# Shaping an antibody interface on an archaeal zinc ribbon protein

The target, a zinc ribbon domain-containing protein from a Thorarchaeota archaeon, mixes oily, aromatic and charged side chains on its helices and loops. A binder must cover nonpolar surface without leaving charges stripped of water and unpaired. Every structure and binding outcome here is computed, not measured.

Target sequence: MTSCIICGRPIQEEHRFCRYHQNAYEELRKMFDRWEKAYGSMQWHDYLEGVLKAEGTGIWVAEVIEAIKKEYVP

Starting antibody Fv: VH: QVQLQQWGAGLLKPSETLSLTCAVYGVSSGFYVDYWIRQPPGKGLEWIGEINQGGSIKYNPSLKSRVTISVDTSKNQFSLKLSSVTAADTAVYYCARGRLVLFGGMGRKIDIWGQGTMVTVSS VL: DIQMTQSPSSLSASVGDRVTITCRASQSINSNLNWYQQKPGKAPKLLIYAASRLQSGVPSRFSGSGSGTDFTLTISSLQPEDFATYYCQQSDIGSVTFGQGTKLEIK

H: and L: mark the binder's heavy and light chains, each numbered sequentially; unprefixed residues belong to the target. Each variant is made from the baseline, the best design so far, and compared with it. The starting design has no reliable pose, so its contacts are unknown.

## CDR-H2 and CDR-H3

What does H:Leu102 to Asn, in CDR-H3, do to the interaction?

Prediction: It loosens it. Asn is smaller and polar, but with neither design reliably placed, contacts cannot explain the loss.

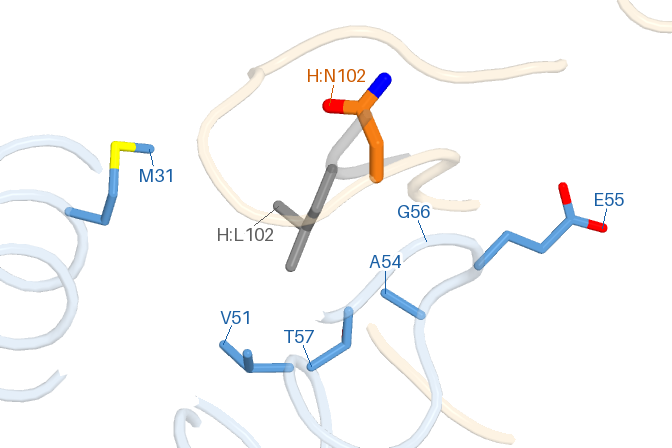
H:Leu102 to Asn near Met31, Glu55 and Thr57, with the old side chain gray, the new one orange and target residues blue. Throughout, dashed lines are the polar contacts of just the one model drawn; the description keeps to bonds found in a majority of the models.

Consider H:Asn52 to Asp in CDR-H2, H:Leu100 to Phe in CDR-H3 and framework L:Tyr49 to Asn. Do they raise, lower or preserve binding?

Prediction: They lower it. The pose remains uncertain, and no single swap can be blamed.

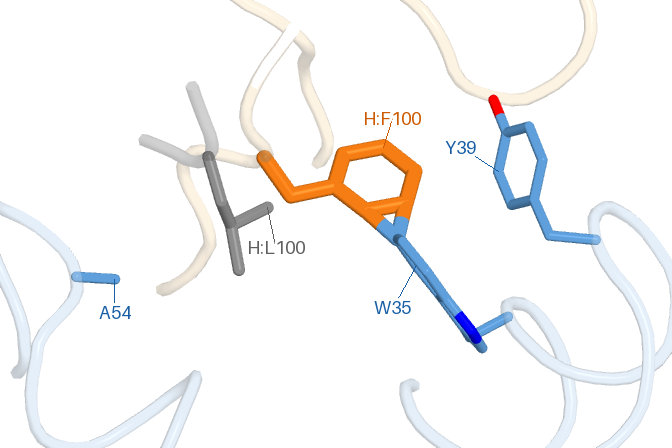
H:Leu100 to Phe near Trp35, Tyr39 and Ala54.

Does H:Ile57 to Thr, in CDR-H2, enhance affinity?

Prediction: No, it is comparable. Thr keeps the branched shape and adds a hydroxyl, without settling the pose.

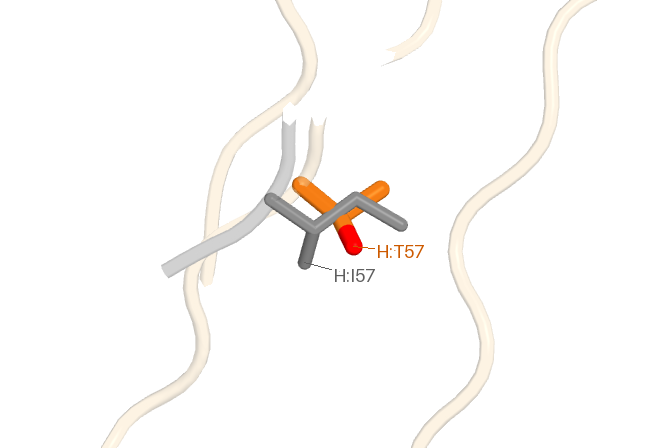
H:Ile57 to Thr, with no target residue close enough to draw.

What consequence does H:Leu102 to Tyr have for binding?

Prediction: Essentially none. The aromatic ring brings no dependable pose, and the starting design remains the baseline.

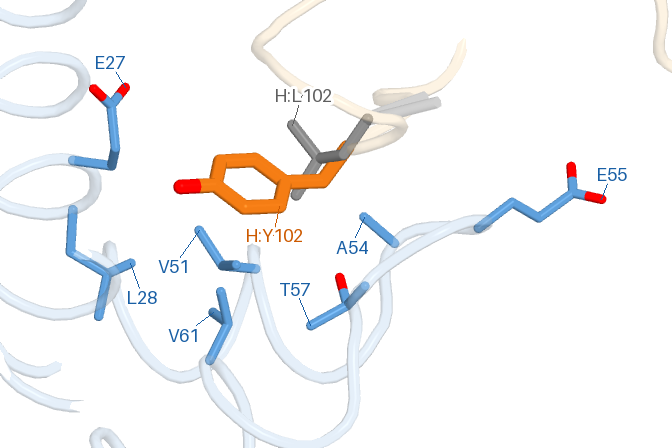
H:Leu102 to Tyr near Leu28, Val51 and Thr57.

## The helical face

How does H:Phe31 to Leu, in CDR-H1, affect the favorability of binding?

Prediction: It goes up, and a credible pose appears. H:Leu31 nestles against Trp35, Met42, Tyr47 and Gly50. A smaller, flexible hydrophobe probably fits this patch better than a rigid ring. This variant becomes the baseline.

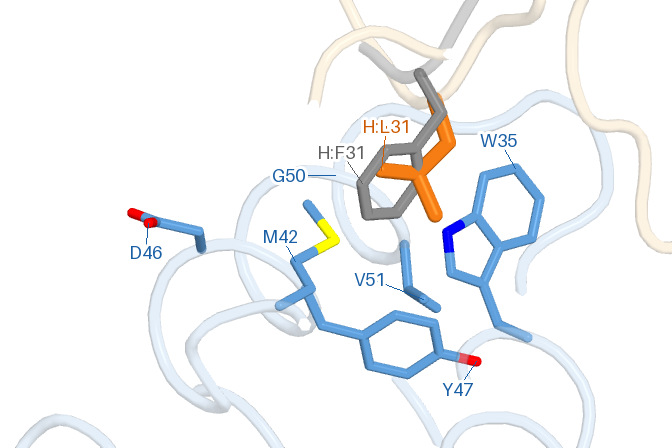
H:Phe31 to Leu among Trp35, Met42, Tyr47 and Gly50.

In CDR-H2, H:Asn52 lies against Tyr39 and hydrogen-bonds to its backbone, while H:Gly55 has no steady partner. In CDR-H3, H:Met106 rests on Met31 and Trp35. How do H:Asn52 to Val, H:Gly55 to Arg and H:Met106 to Asp alter the interaction?

Prediction: They enhance it. H:Val52 gives up the hydrogen bond but covers both Trp35 and Tyr39. H:Asp106 leaves Trp35, stays on Met31 and forms a salt bridge with Arg34. H:Arg55 finds no partner, and H:Val33 loses contact with Tyr39. Nonpolar cover and charge pairing plausibly help, though the credit cannot be divided. All three swaps enter the baseline.

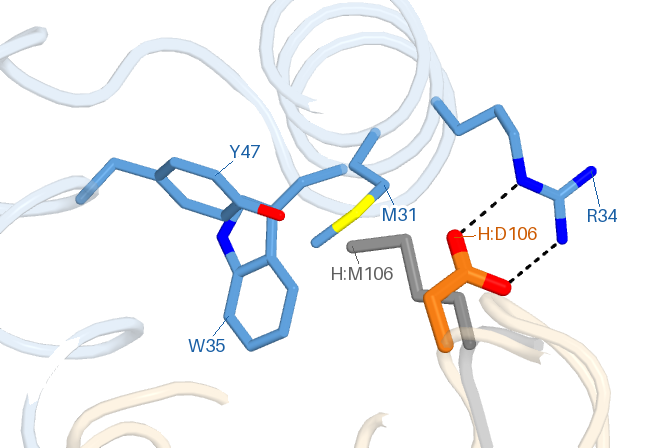
H:Met106 to Asp beside Met31, Arg34 and Trp35.

H:Ile57 has no steady contact, H:Val101 in CDR-H3 grazes Glu55, and the backbone of L:Gly94 in CDR-L3 hydrogen-bonds to Tyr39. What do H:Ile57 to Thr, H:Val101 to Ile and L:Gly94 to Asp do to the interaction?

Prediction: They loosen it greatly, and the pose becomes unreliable. Replacing glycine may disturb the backbone bond, but that swap is not isolated.

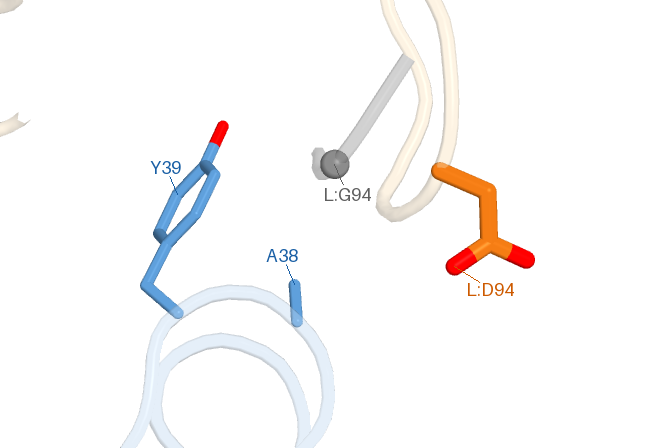
L:Gly94 to Asp near Ala38 and Tyr39, laid onto the earlier design's pose.

H:Phe103 in CDR-H3 lies on Glu55 and Gly56, and L:Asp92 in CDR-L3 pairs with Arg34. Consider H:Phe103 to Trp, L:Asp92 to Val and L:Gly94 to Leu. Is binding raised, lowered or preserved?

Prediction: It is lowered sharply, with no trustworthy pose. Val cannot form the salt bridge, and the two larger side chains may crowd the interface.

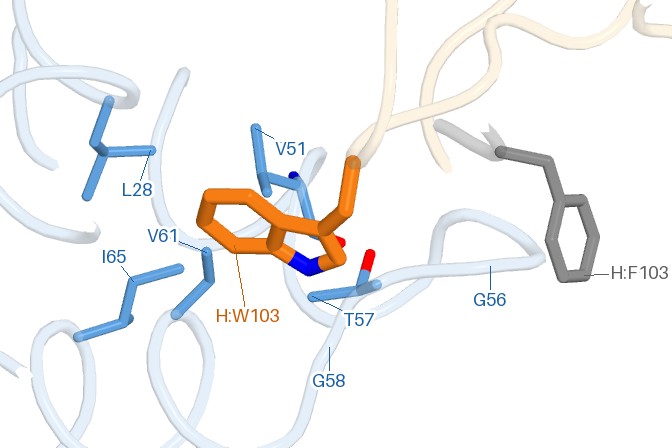
H:Phe103 to Trp near Gly56, Thr57 and Val61, laid onto the earlier design's pose.

## The Glu55 loop and its surroundings

Does H:Phe103 to Ile alone, at that contact with Glu55 and Gly56, enhance affinity?

Prediction: No, it is comparable. Ile touches the same residues, suggesting that this contact does not need a ring. The baseline keeps Phe.

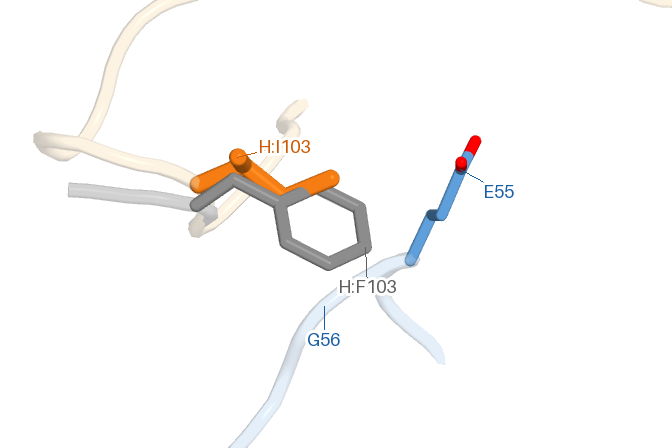
H:Phe103 to Ile beside Glu55 and Gly56.

H:Gly30 in CDR-H1 brushes Gly50 and Lys53, H:Leu100 rests on Ala54, and L:Tyr49 lies against Glu55 and hydrogen-bonds to it. What consequence do H:Gly30 to Tyr, H:Leu100 to Ile and L:Tyr49 to His have?

Prediction: Binding becomes much weaker, and the pose is lost. Tyr may be too bulky so near the helix, or the shorter His may miss Glu55.

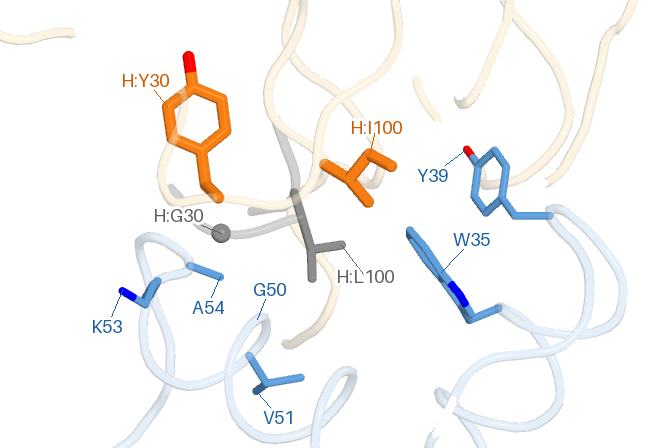
H:Leu100 to Ile and H:Gly30 to Tyr near Gly50, Lys53 and Ala54.

H:Leu102 touches Met31 and Thr57 and shares a backbone-to-backbone hydrogen bond with Glu55. H:Arg108, also in CDR-H3, and L:Gly94 each hydrogen-bond to Tyr39. How do H:Leu102 to Asn, H:Arg108 to Trp and L:Gly94 to Asp affect the favorability of binding?

Prediction: It is about the same. H:Asn102 keeps the old contacts, while H:Trp108 retains the hydrogen bond and adds packing on Trp35 and Tyr39. L:Asp94 loses its bond and only skims Arg34, Ala38 and Tyr39. Elsewhere, H:Gln53 reaches Trp35, H:Ser56 and the L:Ile93 backbone engage Tyr39, and H:Asp106 leaves Met31. Gains and losses may cancel, and the baseline stands.

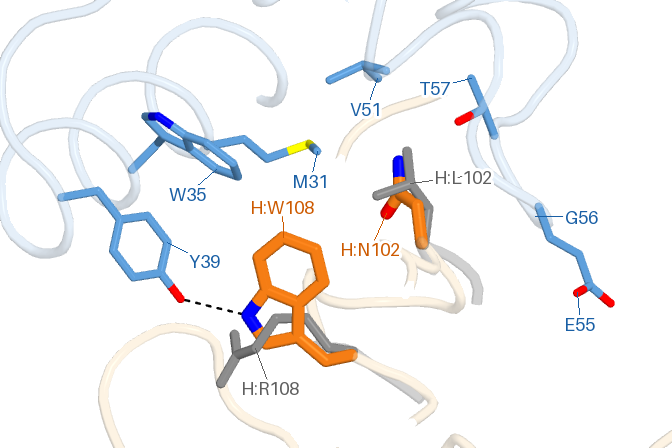
H:Leu102 to Asn and H:Arg108 to Trp near Met31, Trp35, Tyr39 and Glu55.

H:Val101 and H:Phe103 meet the Glu55 loop, and L:Gly94 bonds to Tyr39. How do H:Val101 to Ile, H:Phe103 to Ile and L:Gly94 to Asp alter the interaction?

Prediction: They diminish it. Both isoleucines keep their predecessors' contacts, but L:Asp94 loses the Tyr39 bond and merely grazes Ala38. The light-chain swap is therefore the likeliest cause, though it is never tested alone.

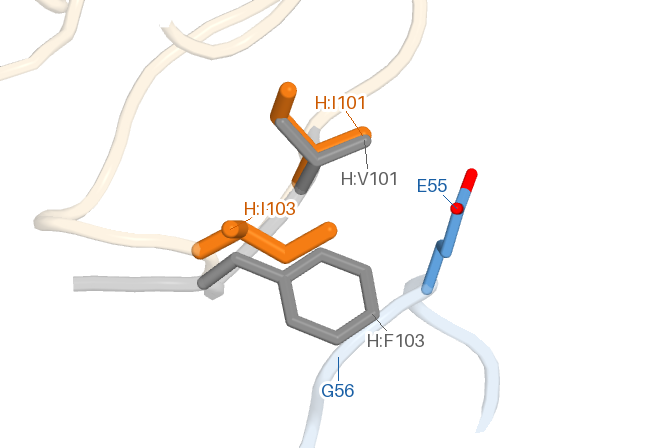
H:Phe103 to Ile and H:Val101 to Ile beside Glu55 and Gly56.

H:Gly30 skirts the helix, H:Leu100 covers Ala54, and H:Leu102 spans Met31, Glu55 and Thr57. What do H:Gly30 to Val, H:Leu100 to Tyr and H:Leu102 to Ile do to the interaction?

Prediction: They loosen it severely, leaving no dependable pose. Added bulk, or branching near the backbone, may spoil a close fit.

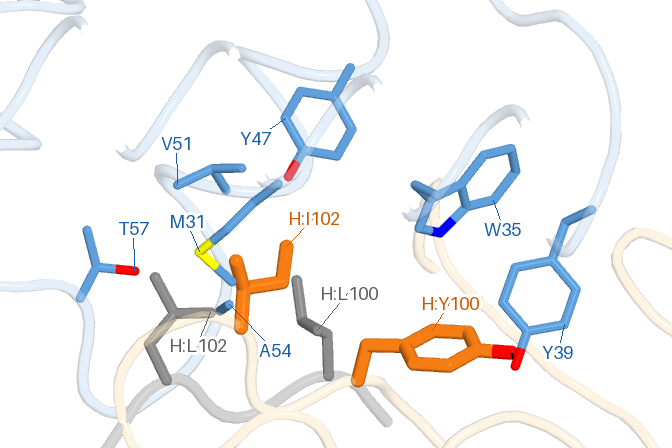
H:Leu102 to Ile and H:Leu100 to Tyr near Met31, Trp35 and Ala54.

In CDR-H3, H:Asp106 touches Met31 and pairs with Arg34, while H:Lys109 pairs with Glu55. Consider H:Asp106 to Met and H:Lys109 to Arg, with Thr replacing the unengaged H:Ile57. Do they raise, lower or preserve binding?

Prediction: They lower it greatly, and the pose becomes uncertain. Met forfeits a salt bridge, yet the earlier baseline held a pose with it, so the other swaps or the changed surroundings probably matter too.

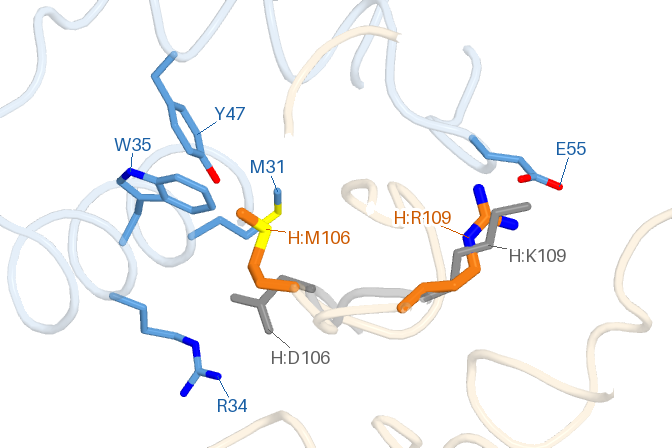
H:Asp106 to Met and H:Lys109 to Arg near Arg34 and Glu55, laid onto the earlier design's pose.

## Around Trp35 and Tyr39

H:Arg108 hydrogen-bonds to Tyr39. Does H:Arg108 to Trp, by itself, enhance affinity?

Prediction: Yes. Trp keeps a hydrogen bond to Tyr39 and packs against both it and Trp35. H:Ser56 also settles onto Tyr39 and H:Leu102 onto Ala54, while L:Asp92 and L:Ile93 let go of Arg34. The added aromatic packing seems to outweigh the lost salt bridge, and the companion swaps probably masked this gain earlier. This variant becomes the baseline.

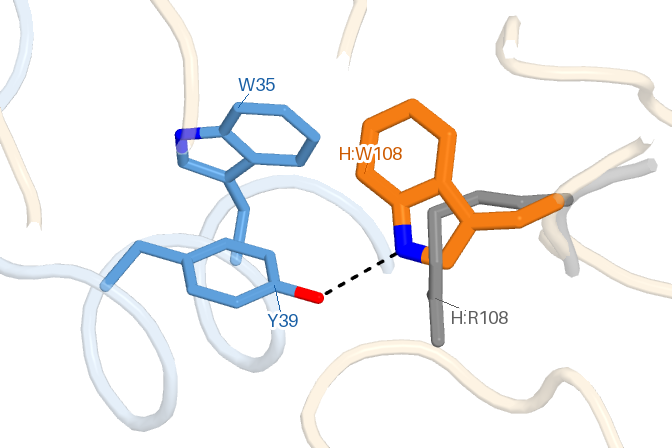
H:Arg108 to Trp beside Trp35 and Tyr39.

H:Glu50, in CDR-H2, only grazes Tyr39. What consequence does H:Glu50 to Val have for binding?

Prediction: Essentially none. Val makes no steady contact, and H:Ser56 stops packing on Tyr39, so both contacts appear peripheral. The baseline keeps Glu.

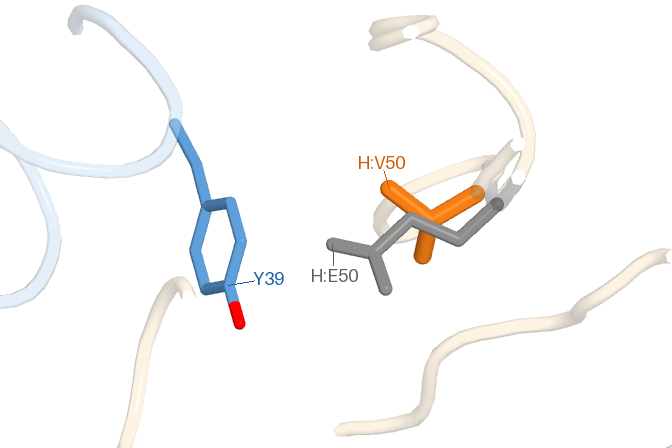
H:Glu50 to Val near Tyr39.

H:Gln53 in CDR-H2 brushes Trp35 and Met42, H:Val101 grazes Glu55, and H:Leu102 contacts Met31, Ala54, Thr57 and the Glu55 backbone. How do H:Gln53 to Ile, H:Val101 to Gly and H:Leu102 to Val affect the favorability of binding?

Prediction: It falls steeply, with no reliable pose. Gly may slacken CDR-H3 and Val may fit less well than Leu, but the causes cannot be separated.

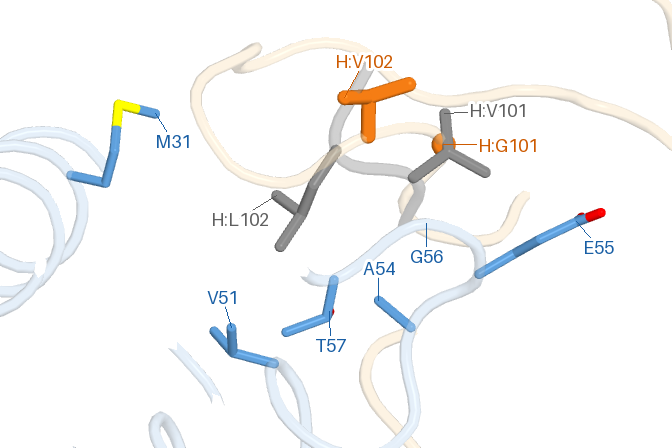
H:Leu102 to Val and H:Val101 to Gly near Met31, Glu55 and Thr57.

## The whole interface

The best design carries H:Phe31 to Leu, H:Asn52 to Val, H:Gly55 to Arg, H:Met106 to Asp and H:Arg108 to Trp. Its predicted binding is far better than the start's, with moderate confidence in the modelled interface.

Final design: VH: QVQLQQWGAGLLKPSETLSLTCAVYGVSSGLYVDYWIRQPPGKGLEWIGEIVQGRSIKYNPSLKSRVTISVDTSKNQFSLKLSSVTAADTAVYYCARGRLVLFGGDGWKIDIWGQGTMVTVSS VL: DIQMTQSPSSLSASVGDRVTITCRASQSINSNLNWYQQKPGKAPKLLIYAASRLQSGVPSRFSGSGSGTDFTLTISSLQPEDFATYYCQQSDIGSVTFGQGTKLEIK

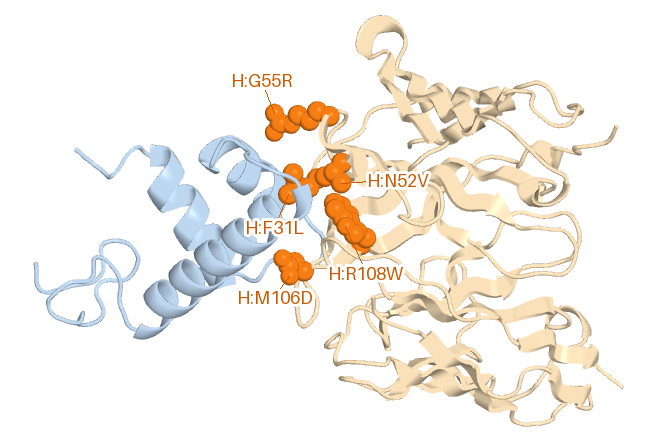
The final complex, target pale blue and binder pale orange, with side chains that differ from the start as orange spheres.

The predictions favor nonpolar cover over Trp35 and Tyr39. The clearest evidence supports a compact hydrophobe at H:Leu31 and an aromatic hydrogen-bond donor at H:Trp108, each beneficial alone. H:Val52 and L:Ile93 extend that cover, with H:Ser56, H:Lys58 and the L:Gly94 backbone also meeting Tyr39.

Around this core, the model pairs an acid, H:Asp106, with Arg34, and a base, H:Lys109, with Glu55. L:Tyr49 and the H:Leu102 backbone also hydrogen-bond to Glu55, while H:Phe103 can give way to a nonaromatic hydrophobe.

The predictions discourage returning H:Leu31 to Phe. More tentatively, they favor leaving H:Gly30, H:Leu100 and L:Gly94 alone and avoiding Ile or Val in place of H:Leu102, although those warnings come only from combined swaps.